# Shaping a nanobody against a bacterial GNAT family N-acetyltransferase

This site on a bacterial GNAT family N-acetyltransferase poses a mixed chemical problem. A glutamate and an arginine sit side by side, near a surface of alanine, valine, leucine and tyrosine. A binder must cover the nonpolar parts while supplying partners for the polar groups it shields from water.

Target sequence: MWKCERVIGADLDVEEVLGVYRASTLAERRPVHDVERFARMLAGANLVVVARDEDGRLIGIARSITDGAYSTYLSDLAVDVAHQGRGVGRELIRVTRDAAPDAKLILLSAPAAVDYYPHIGFTRHESAWTMDGPAQA

The binder is a nanobody (VHH) that starts as: EVQLVESGGGLVQPGGSLTLSCAASGSTSGINVMAWYRQAPGKKRELVAGISSLGTIIYMDSVKGRFTISRDNAKNSVYLQMNSLRAEDTAVYYCAAKKEGYIDLDYWGQGTLVTVSS

Predicted complex (target, then binder):
């Protein structure tokens, strides 16, 4: 039986986390080649939820930033392909939301997934704006 | 709606080879991962191999070196070359797909039977 729990991102083994990013293919859209930057991403997120199987293997992660009261930004959501179809991703989201239940949970979806998130309870927001940072990858 | 159709299953002797094919049709835009799963009688379904549209490949340990997954993005098709087949590879093999940004494999084929027996 797998289970989800909130953890401190700085306590996680960076290589273990990179493993689930690769196994979920999220690594294709994150700067996983820059390990120092990746470690800073993990340590700088203050709402991190992991899923581990019964053997303790990391099979999923939700990495978020929250003020605990008003806004939670869910930046990364990864589930190992071998464990998809078992509700791991939905449970990661649920635990993330429940950790800051007064906060609006915000994400920016991949274009292919814009029709997916309404089915799991998200409302499309038409007023999102971004300013580019350094190139990812 | 995405439809997945598998083919290529059959009876083969130990040590033999088979190629499985899976074609996706319907609203195929945005498919990120295509994968093969298998389910033997009395066992739970398990990932065999997966491949992303950018070429990232994942294998279960027991098939590394024997099975090769490949993908033709233009045809929305995925293939599993199975070599050095063993009796324990006997299973129904399922094709599955996920669109970019989805958190689960949401599309599944009906399966093709592979039997490895003398």
């Amino acid at each position: 039986m797998w289970k989800c729990e909130r953890v401190i991102g700085a306590d996680l083994d960076v290589e273990e986390v990179l493993g689930v990013y690769r196994a979920s293919t999220l690594a294709e859209r994150r700067p996983v080649h820059d390990v120092e930057r990746f470690a800073r991403m993990l340590a700088g997120a203050n709402l991190v939820v992991v899923a581990r199987d019964e053997d303790g293997r990391l099979i999923g992660i939700a990495r978020s930033i929250t003020d605990g009261a008003y806004s939670t930004y869910l930046s990364d959501l990864a589930v190992d392909v071998a464990h998809q179809g078992r509700g791991v991703g939905r449970e990661l989201i649920r635990v993330t939301r429940d950790a800051a239940p007064d906060a609006k949970l915000i994400l920016l979806s991949a274009p292919a997934a814009v029709d997916y998130y309404p089915h799991i309870g998200f409302t499309r927001h038409e007023s999102a704006w971004t300013m580019d940072g350094p190139a990812q990858a | 709606e995405v439809q997945l159709v598998e083919s290529g299953g059959g009876l083969v002797q130990p040590g033999g080879s088979l190629t499985l094919s899976c074609a996706a049709s319907g609203s195929t835009s945005g498919i990120n991962v295509m994968a093969w799963y298998r389910q033997a009688p009395g066992k739970k379904r398990e990932l065999v191999a997966g491949i992303s549209s950018l070429g990232t490949i994942i294998y279960m340990d027991s098939v590394k070196g024997r099975f090769t997954i490949s993908r033709d993005n233009a045809k929305n098709s995925v293939y599993l070359q199975m070599n050095s087949l063993r009796a324990e590879d006997t299973a129904v093999y399922y094709c599955a797909a996920k669109k970019e940004g989805y958190i689960d494999l949401d599309y599944w084929g009906q399966g093709t039977l592979v039997t490895v027996s003398s």

Numbering runs sequentially along each chain and follows no antibody scheme. Every structure and outcome here is computed, and none has been confirmed by experiment. Each round makes one mutation in the binder and compares it with the baseline, the best design so far.

## The middle of CDR3

Problem: Is the p.Gly101Ile variant a stronger binder?

Solution: No, it is predicted to be a far weaker binder. The backbone of Gly101 hydrogen-bonds to target Tyr117, whereas the isoleucine variant cannot be placed reliably on the target. Glycine fits tight spaces and unusual backbone angles, and a branched side chain may be unable to do the same here.

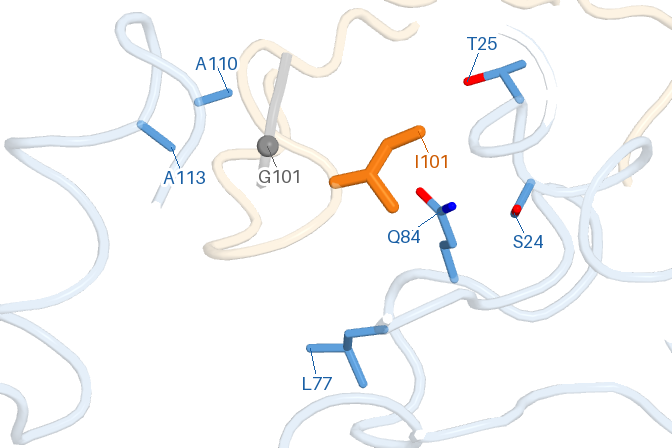
Binder p.Gly101Ile, overlaid on the baseline pose near target Thr25, Leu77 and Ala113, with the old side chain gray, the new one orange and target residues blue. Only one of the repeated predictions is pictured each time, with dashes for its possible hydrogen bonds; the text goes by what most predictions agree on, which may be fewer bonds.

Problem: Is p.Glu100Val a gain-of-affinity mutation?

Solution: No, it sharply reduces predicted affinity. Glu100 forms a salt bridge with target Arg29 and lies against both that arginine and Ala110. With valine, no dependable binding arrangement emerges, plausibly because a short nonpolar side chain leaves the arginine without a partner.

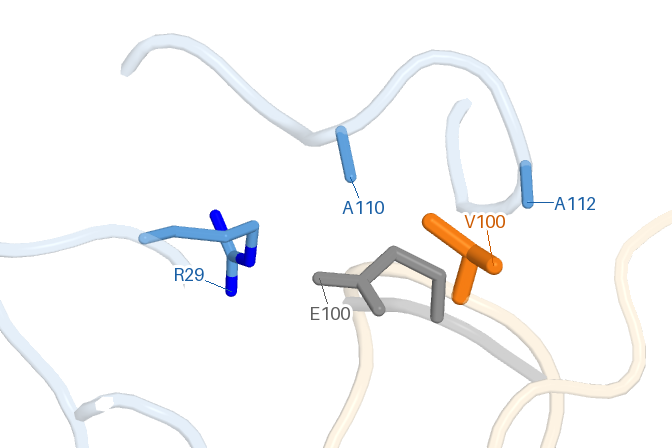
Binder p.Glu100Val, overlaid on the baseline pose beside target Arg29, Ala110 and Ala112.

Problem: With p.Asp104Tyr, is binding to the target tightened or loosened?

Solution: Loosened, by the look of the prediction. Asp104 rests against target Gly85 and hydrogen-bonds to its backbone. The tyrosine variant's placement is uncertain, so it is only an inference that a small carboxylate suits this spot better than a bulky ring.

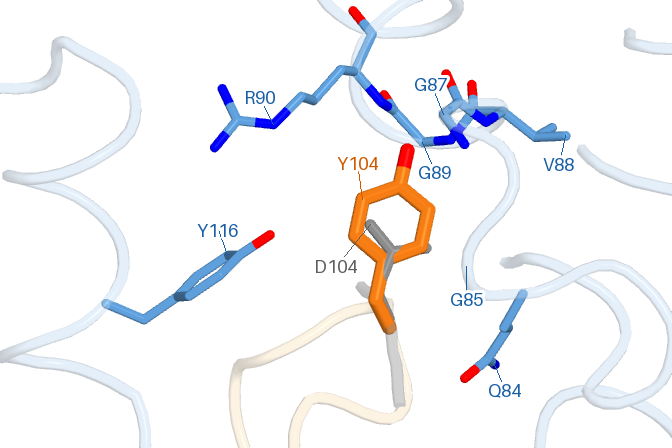
Binder p.Asp104Tyr, overlaid on the baseline pose near target Gly85, Arg90 and Tyr116.

## CDR1 and the flanks of CDR3

Problem: Could p.Val33Trp give the binder a tighter hold on the target?

Solution: Yes, a tighter hold is predicted, and the mutation joins the baseline. In CDR1, Val33 touches only target Thr25, while tryptophan reaches both Thr25 and Val81. The broad indole ring seems to bridge two target loops, which apparently outweighs framework Leu47 losing its own contact with Val81.

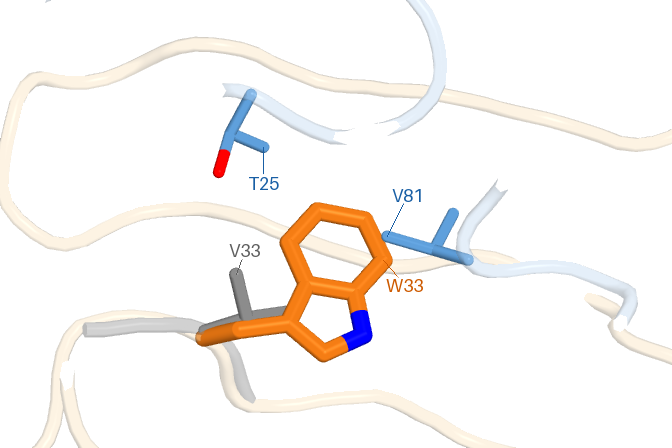
Binder p.Val33Trp with target Thr25 and Val81.

Problem: Is the p.Lys99Arg variant a stronger binder?

Solution: No, it is expected to bind about as well, so the baseline keeps lysine. In CDR3, Lys99 only grazes target Ala112, and arginine settles more fully against it. Alanine's methyl group offers no charge pairing and little surface, which may be why the closer contact adds so little.

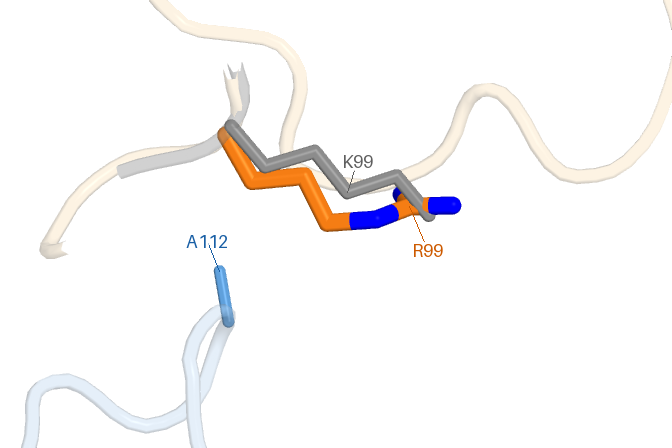
Binder p.Lys99Arg with target Ala112.

Problem: Is p.Asp104Gln a gain-of-affinity mutation?

Solution: No, it lowers computed affinity. In this baseline, Asp104 merely brushes target Gly85, Gly87 and Tyr116, and glutamine is just as loosely associated with Gln84, Arg90 and Tyr116. These faint contacts do not explain the loss, though both replacements tried here are larger than aspartate and lack its charge.

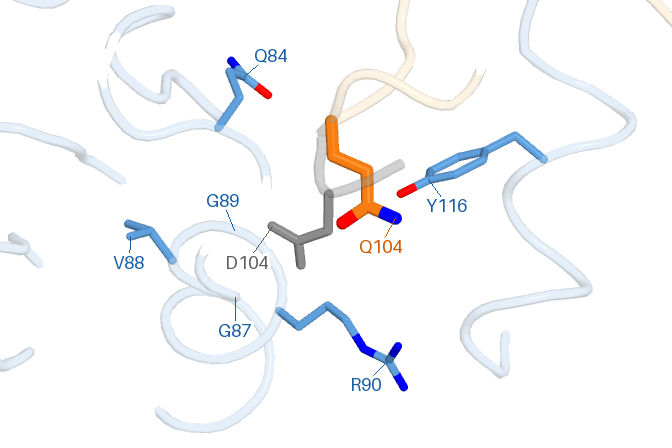
Binder p.Asp104Gln near target Gln84, Arg90 and Tyr116.

Problem: With p.Lys98Thr, is binding tightened or loosened?

Solution: Greatly loosened, according to the prediction. Lys98 makes only glancing contact with target Gln84 in this baseline, yet the threonine variant finds no convincing position on the target. So light a contact cannot account for the drop, and the lysine may instead help support the shape of CDR3.

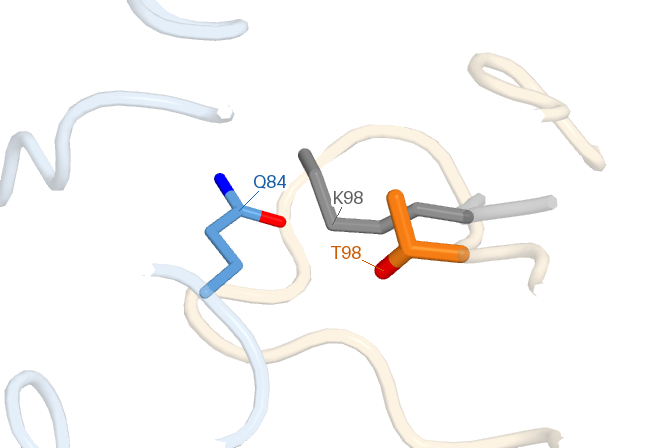
Binder p.Lys98Thr with target Gln84.

Problem: Could p.Glu100Tyr give the binder a tighter hold?

Solution: No, the modelled hold is looser. Tyrosine still lies against target Arg29 and Ala110, but a hydrogen bond to the arginine replaces the salt bridge. Together with the valine round, this suggests that a neutral polar group only partly substitutes for a negative charge.

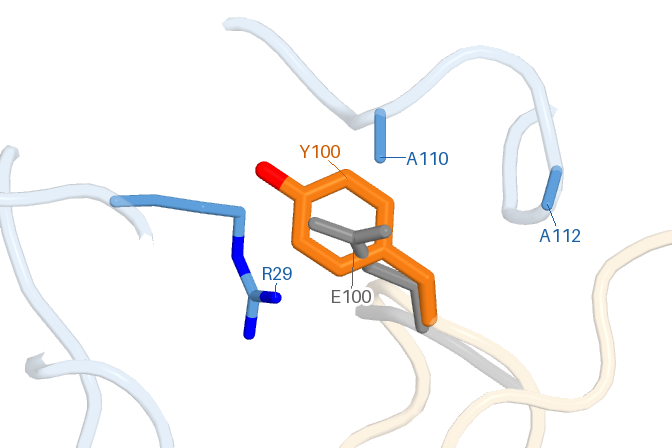
Binder p.Glu100Tyr with target Arg29, Ala110 and Ala112.

Problem: Is the p.Ile103Trp variant a stronger binder?

Solution: No, it is predicted to be much weaker. Ile103 nestles among target Leu77, Gly89, Ile93 and Tyr116, while the tryptophan variant yields no trustworthy complex. This largely nonpolar patch probably has too little room for an indole ring.

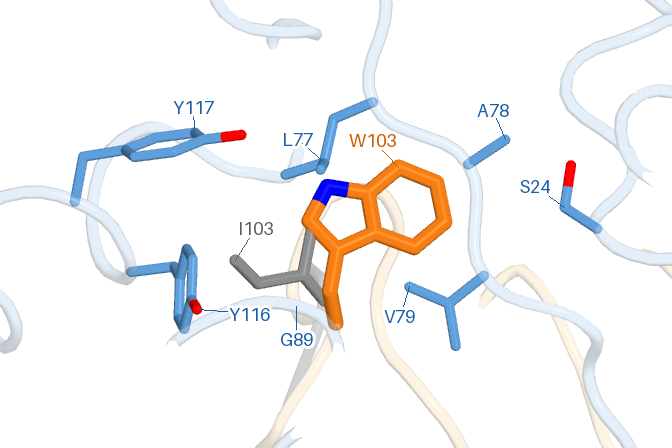
Binder p.Ile103Trp near target Leu77, Gly89 and Tyr116.

## Around target Glu28 and Tyr116

Problem: Is p.Asn32His a gain-of-affinity mutation?

Solution: Yes, predicted affinity improves, and histidine is carried forward. In CDR1, Asn32 hardly reaches target Thr25, whereas histidine hydrogen-bonds to target Glu28. A ring nitrogen can donate to a carboxylate, which likely explains the gain, even though binder Glu100 loses its close packing against target Arg29.

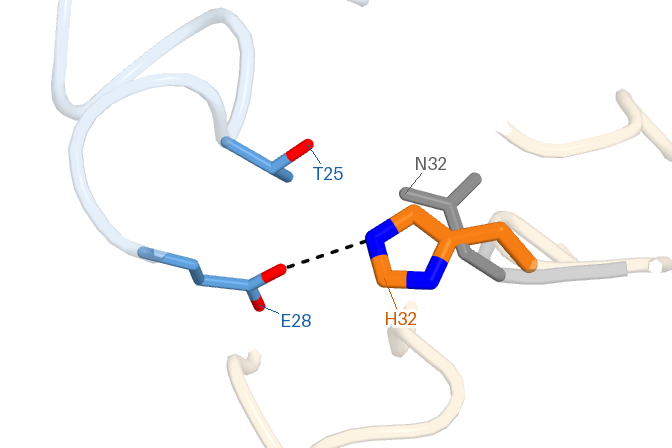
Binder p.Asn32His with target Thr25 and Glu28.

Problem: With p.Ile103Glu, is binding tightened or loosened?

Solution: Loosened, as modelled. Ile103 now contacts target Leu77, Gly89, Arg90 and Tyr116, and glutamate retains only Leu77. No salt bridge to Arg90 appears, so the carboxylate probably pays for leaving water and gets little in return.

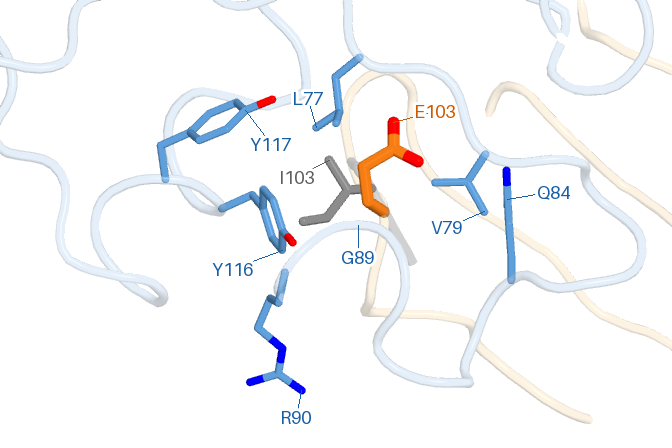
Binder p.Ile103Glu near target Leu77, Arg90 and Tyr116.

Problem: Could p.Tyr102Val give the binder a tighter hold?

Solution: Yes, the computed hold is tighter, and valine enters the baseline. Both side chains sit against target Ala113 and Tyr116. Elsewhere, binder Leu47 regains target Val81, and binder Lys99 closes onto target Ala112. The smaller residue may let the whole nanobody seat better while preserving the local nonpolar contact.

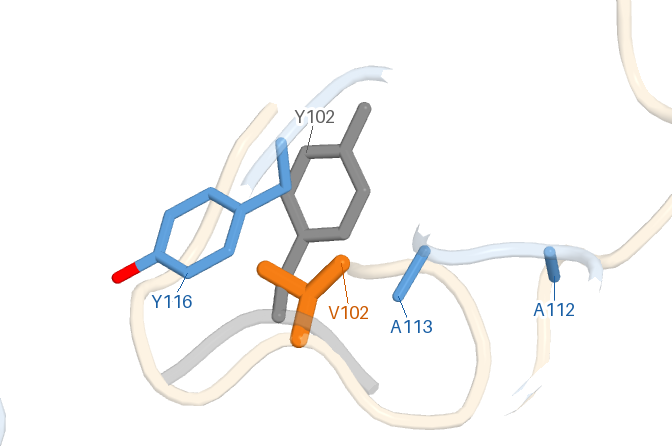
Binder p.Tyr102Val with target Ala112, Ala113 and Tyr116.

## Beside target Gln84, Ala112 and Glu28

Problem: Is the p.Leu105Phe variant a stronger binder?

Solution: No, it is expected to be far weaker. In CDR3, Leu105 leans on target Gln84 and hydrogen-bonds to it through the binder backbone. Phenylalanine keeps no consistent contact, and binder Ile58 and Ile103 also lose target Val81 and Tyr116, respectively. Such scattered losses suggest that the rigid ring shifts the binder's seating.

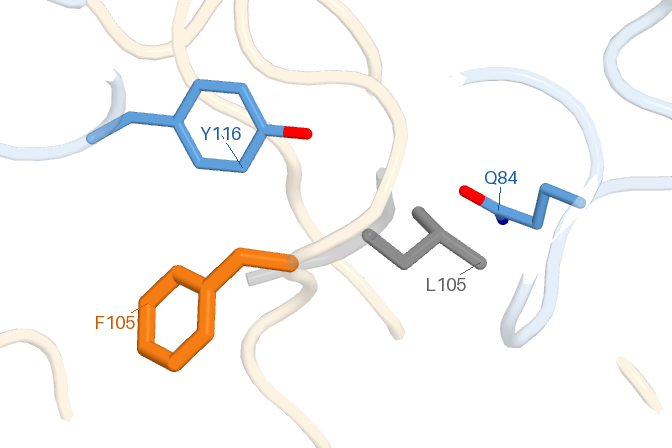
Binder p.Leu105Phe with target Gln84 and Tyr116.

Problem: Is p.Lys99Tyr a gain-of-affinity mutation?

Solution: No, predicted affinity is essentially unchanged, and lysine stays. Either side chain rests against target Ala112. Since arginine also makes little difference, this position seems to accept various large side chains, charged or not.

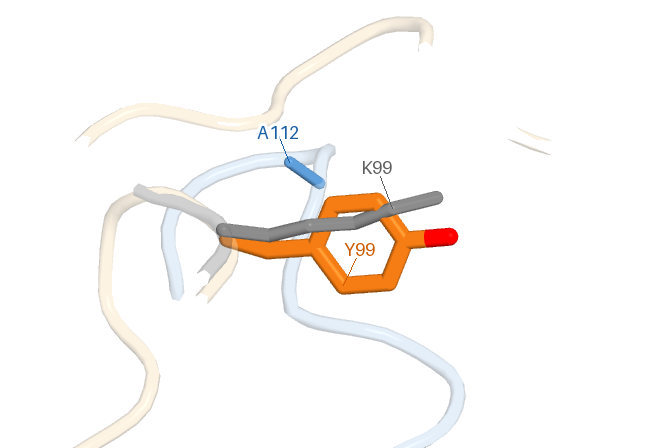
Binder p.Lys99Tyr with target Ala112.

Problem: With p.His32Ser, is binding tightened or loosened?

Solution: Loosened, going by the prediction. His32 hydrogen-bonds to target Glu28, but serine has no lasting contact with the target, and binder Ile58 slips off target Val81. Like asparagine, serine can donate a hydrogen bond, so histidine's advantage probably lies in its reach and geometry.

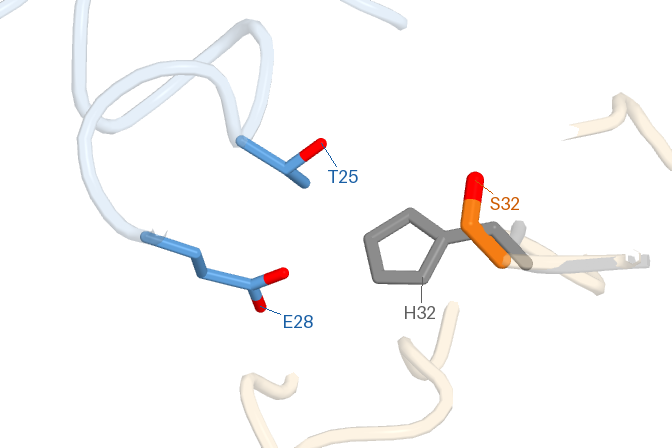
Binder p.His32Ser with target Thr25 and Glu28.

## The whole interface

The best design overall is p.Asn32His/p.Val33Trp/p.Tyr102Val. It is predicted to bind far better than the starting nanobody, although confidence in its modelled interface is moderate.

Final sequence: EVQLVESGGGLVQPGGSLTLSCAASGSTSGIHWMAWYRQAPGKKRELVAGISSLGTIIYMDSVKGRFTISRDNAKNSVYLQMNSLRAEDTAVYYCAAKKEGVIDLDYWGQGTLVTVSS

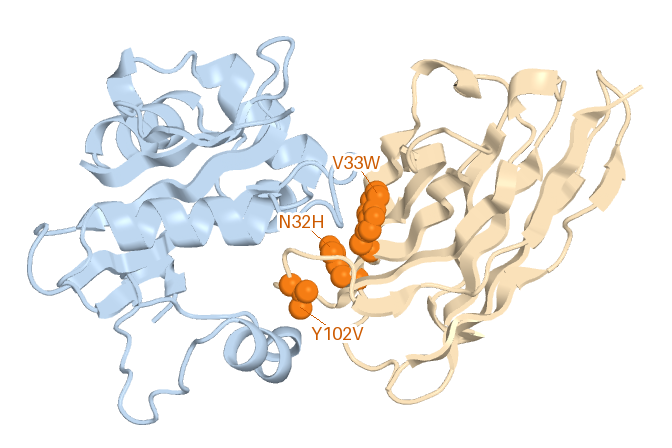
The final complex, with the target pale blue, the binder pale orange and the side chains of p.Asn32His/p.Val33Trp/p.Tyr102Val as orange spheres.

The predictions favor a binder that answers both of the target's neighboring charges. Target Glu28 takes hydrogen bonds from binder His32 and from Ser52 and Thr56 in CDR2, while target Arg29 pairs best with the carboxylate of binder Glu100. A broad aromatic at binder position 33 spans target Thr25 and Val81. Binder Tyr37, Leu47 and Ile58 also meet Val81, though the framework and CDR2 remain untested by mutation.

In CDR3, the predictions favor glycine at 101, with its backbone bonded to target Tyr117, and aliphatic side chains nearby: Val102 against target Ala113 and Tyr116, Ile103 against target Leu77, Gly89 and Tyr116, and Leu105 against target Gln84. They also favor keeping binder Lys98 and Asp104, the latter hydrogen-bonded to target Tyr116 in the final complex, while position 99 is tolerant. The changes to avoid are aromatic rings at 103 to 105, a negative charge at 103, a bulky residue at 101, a short one at 32, and neutral replacements at 98, 100 or 104.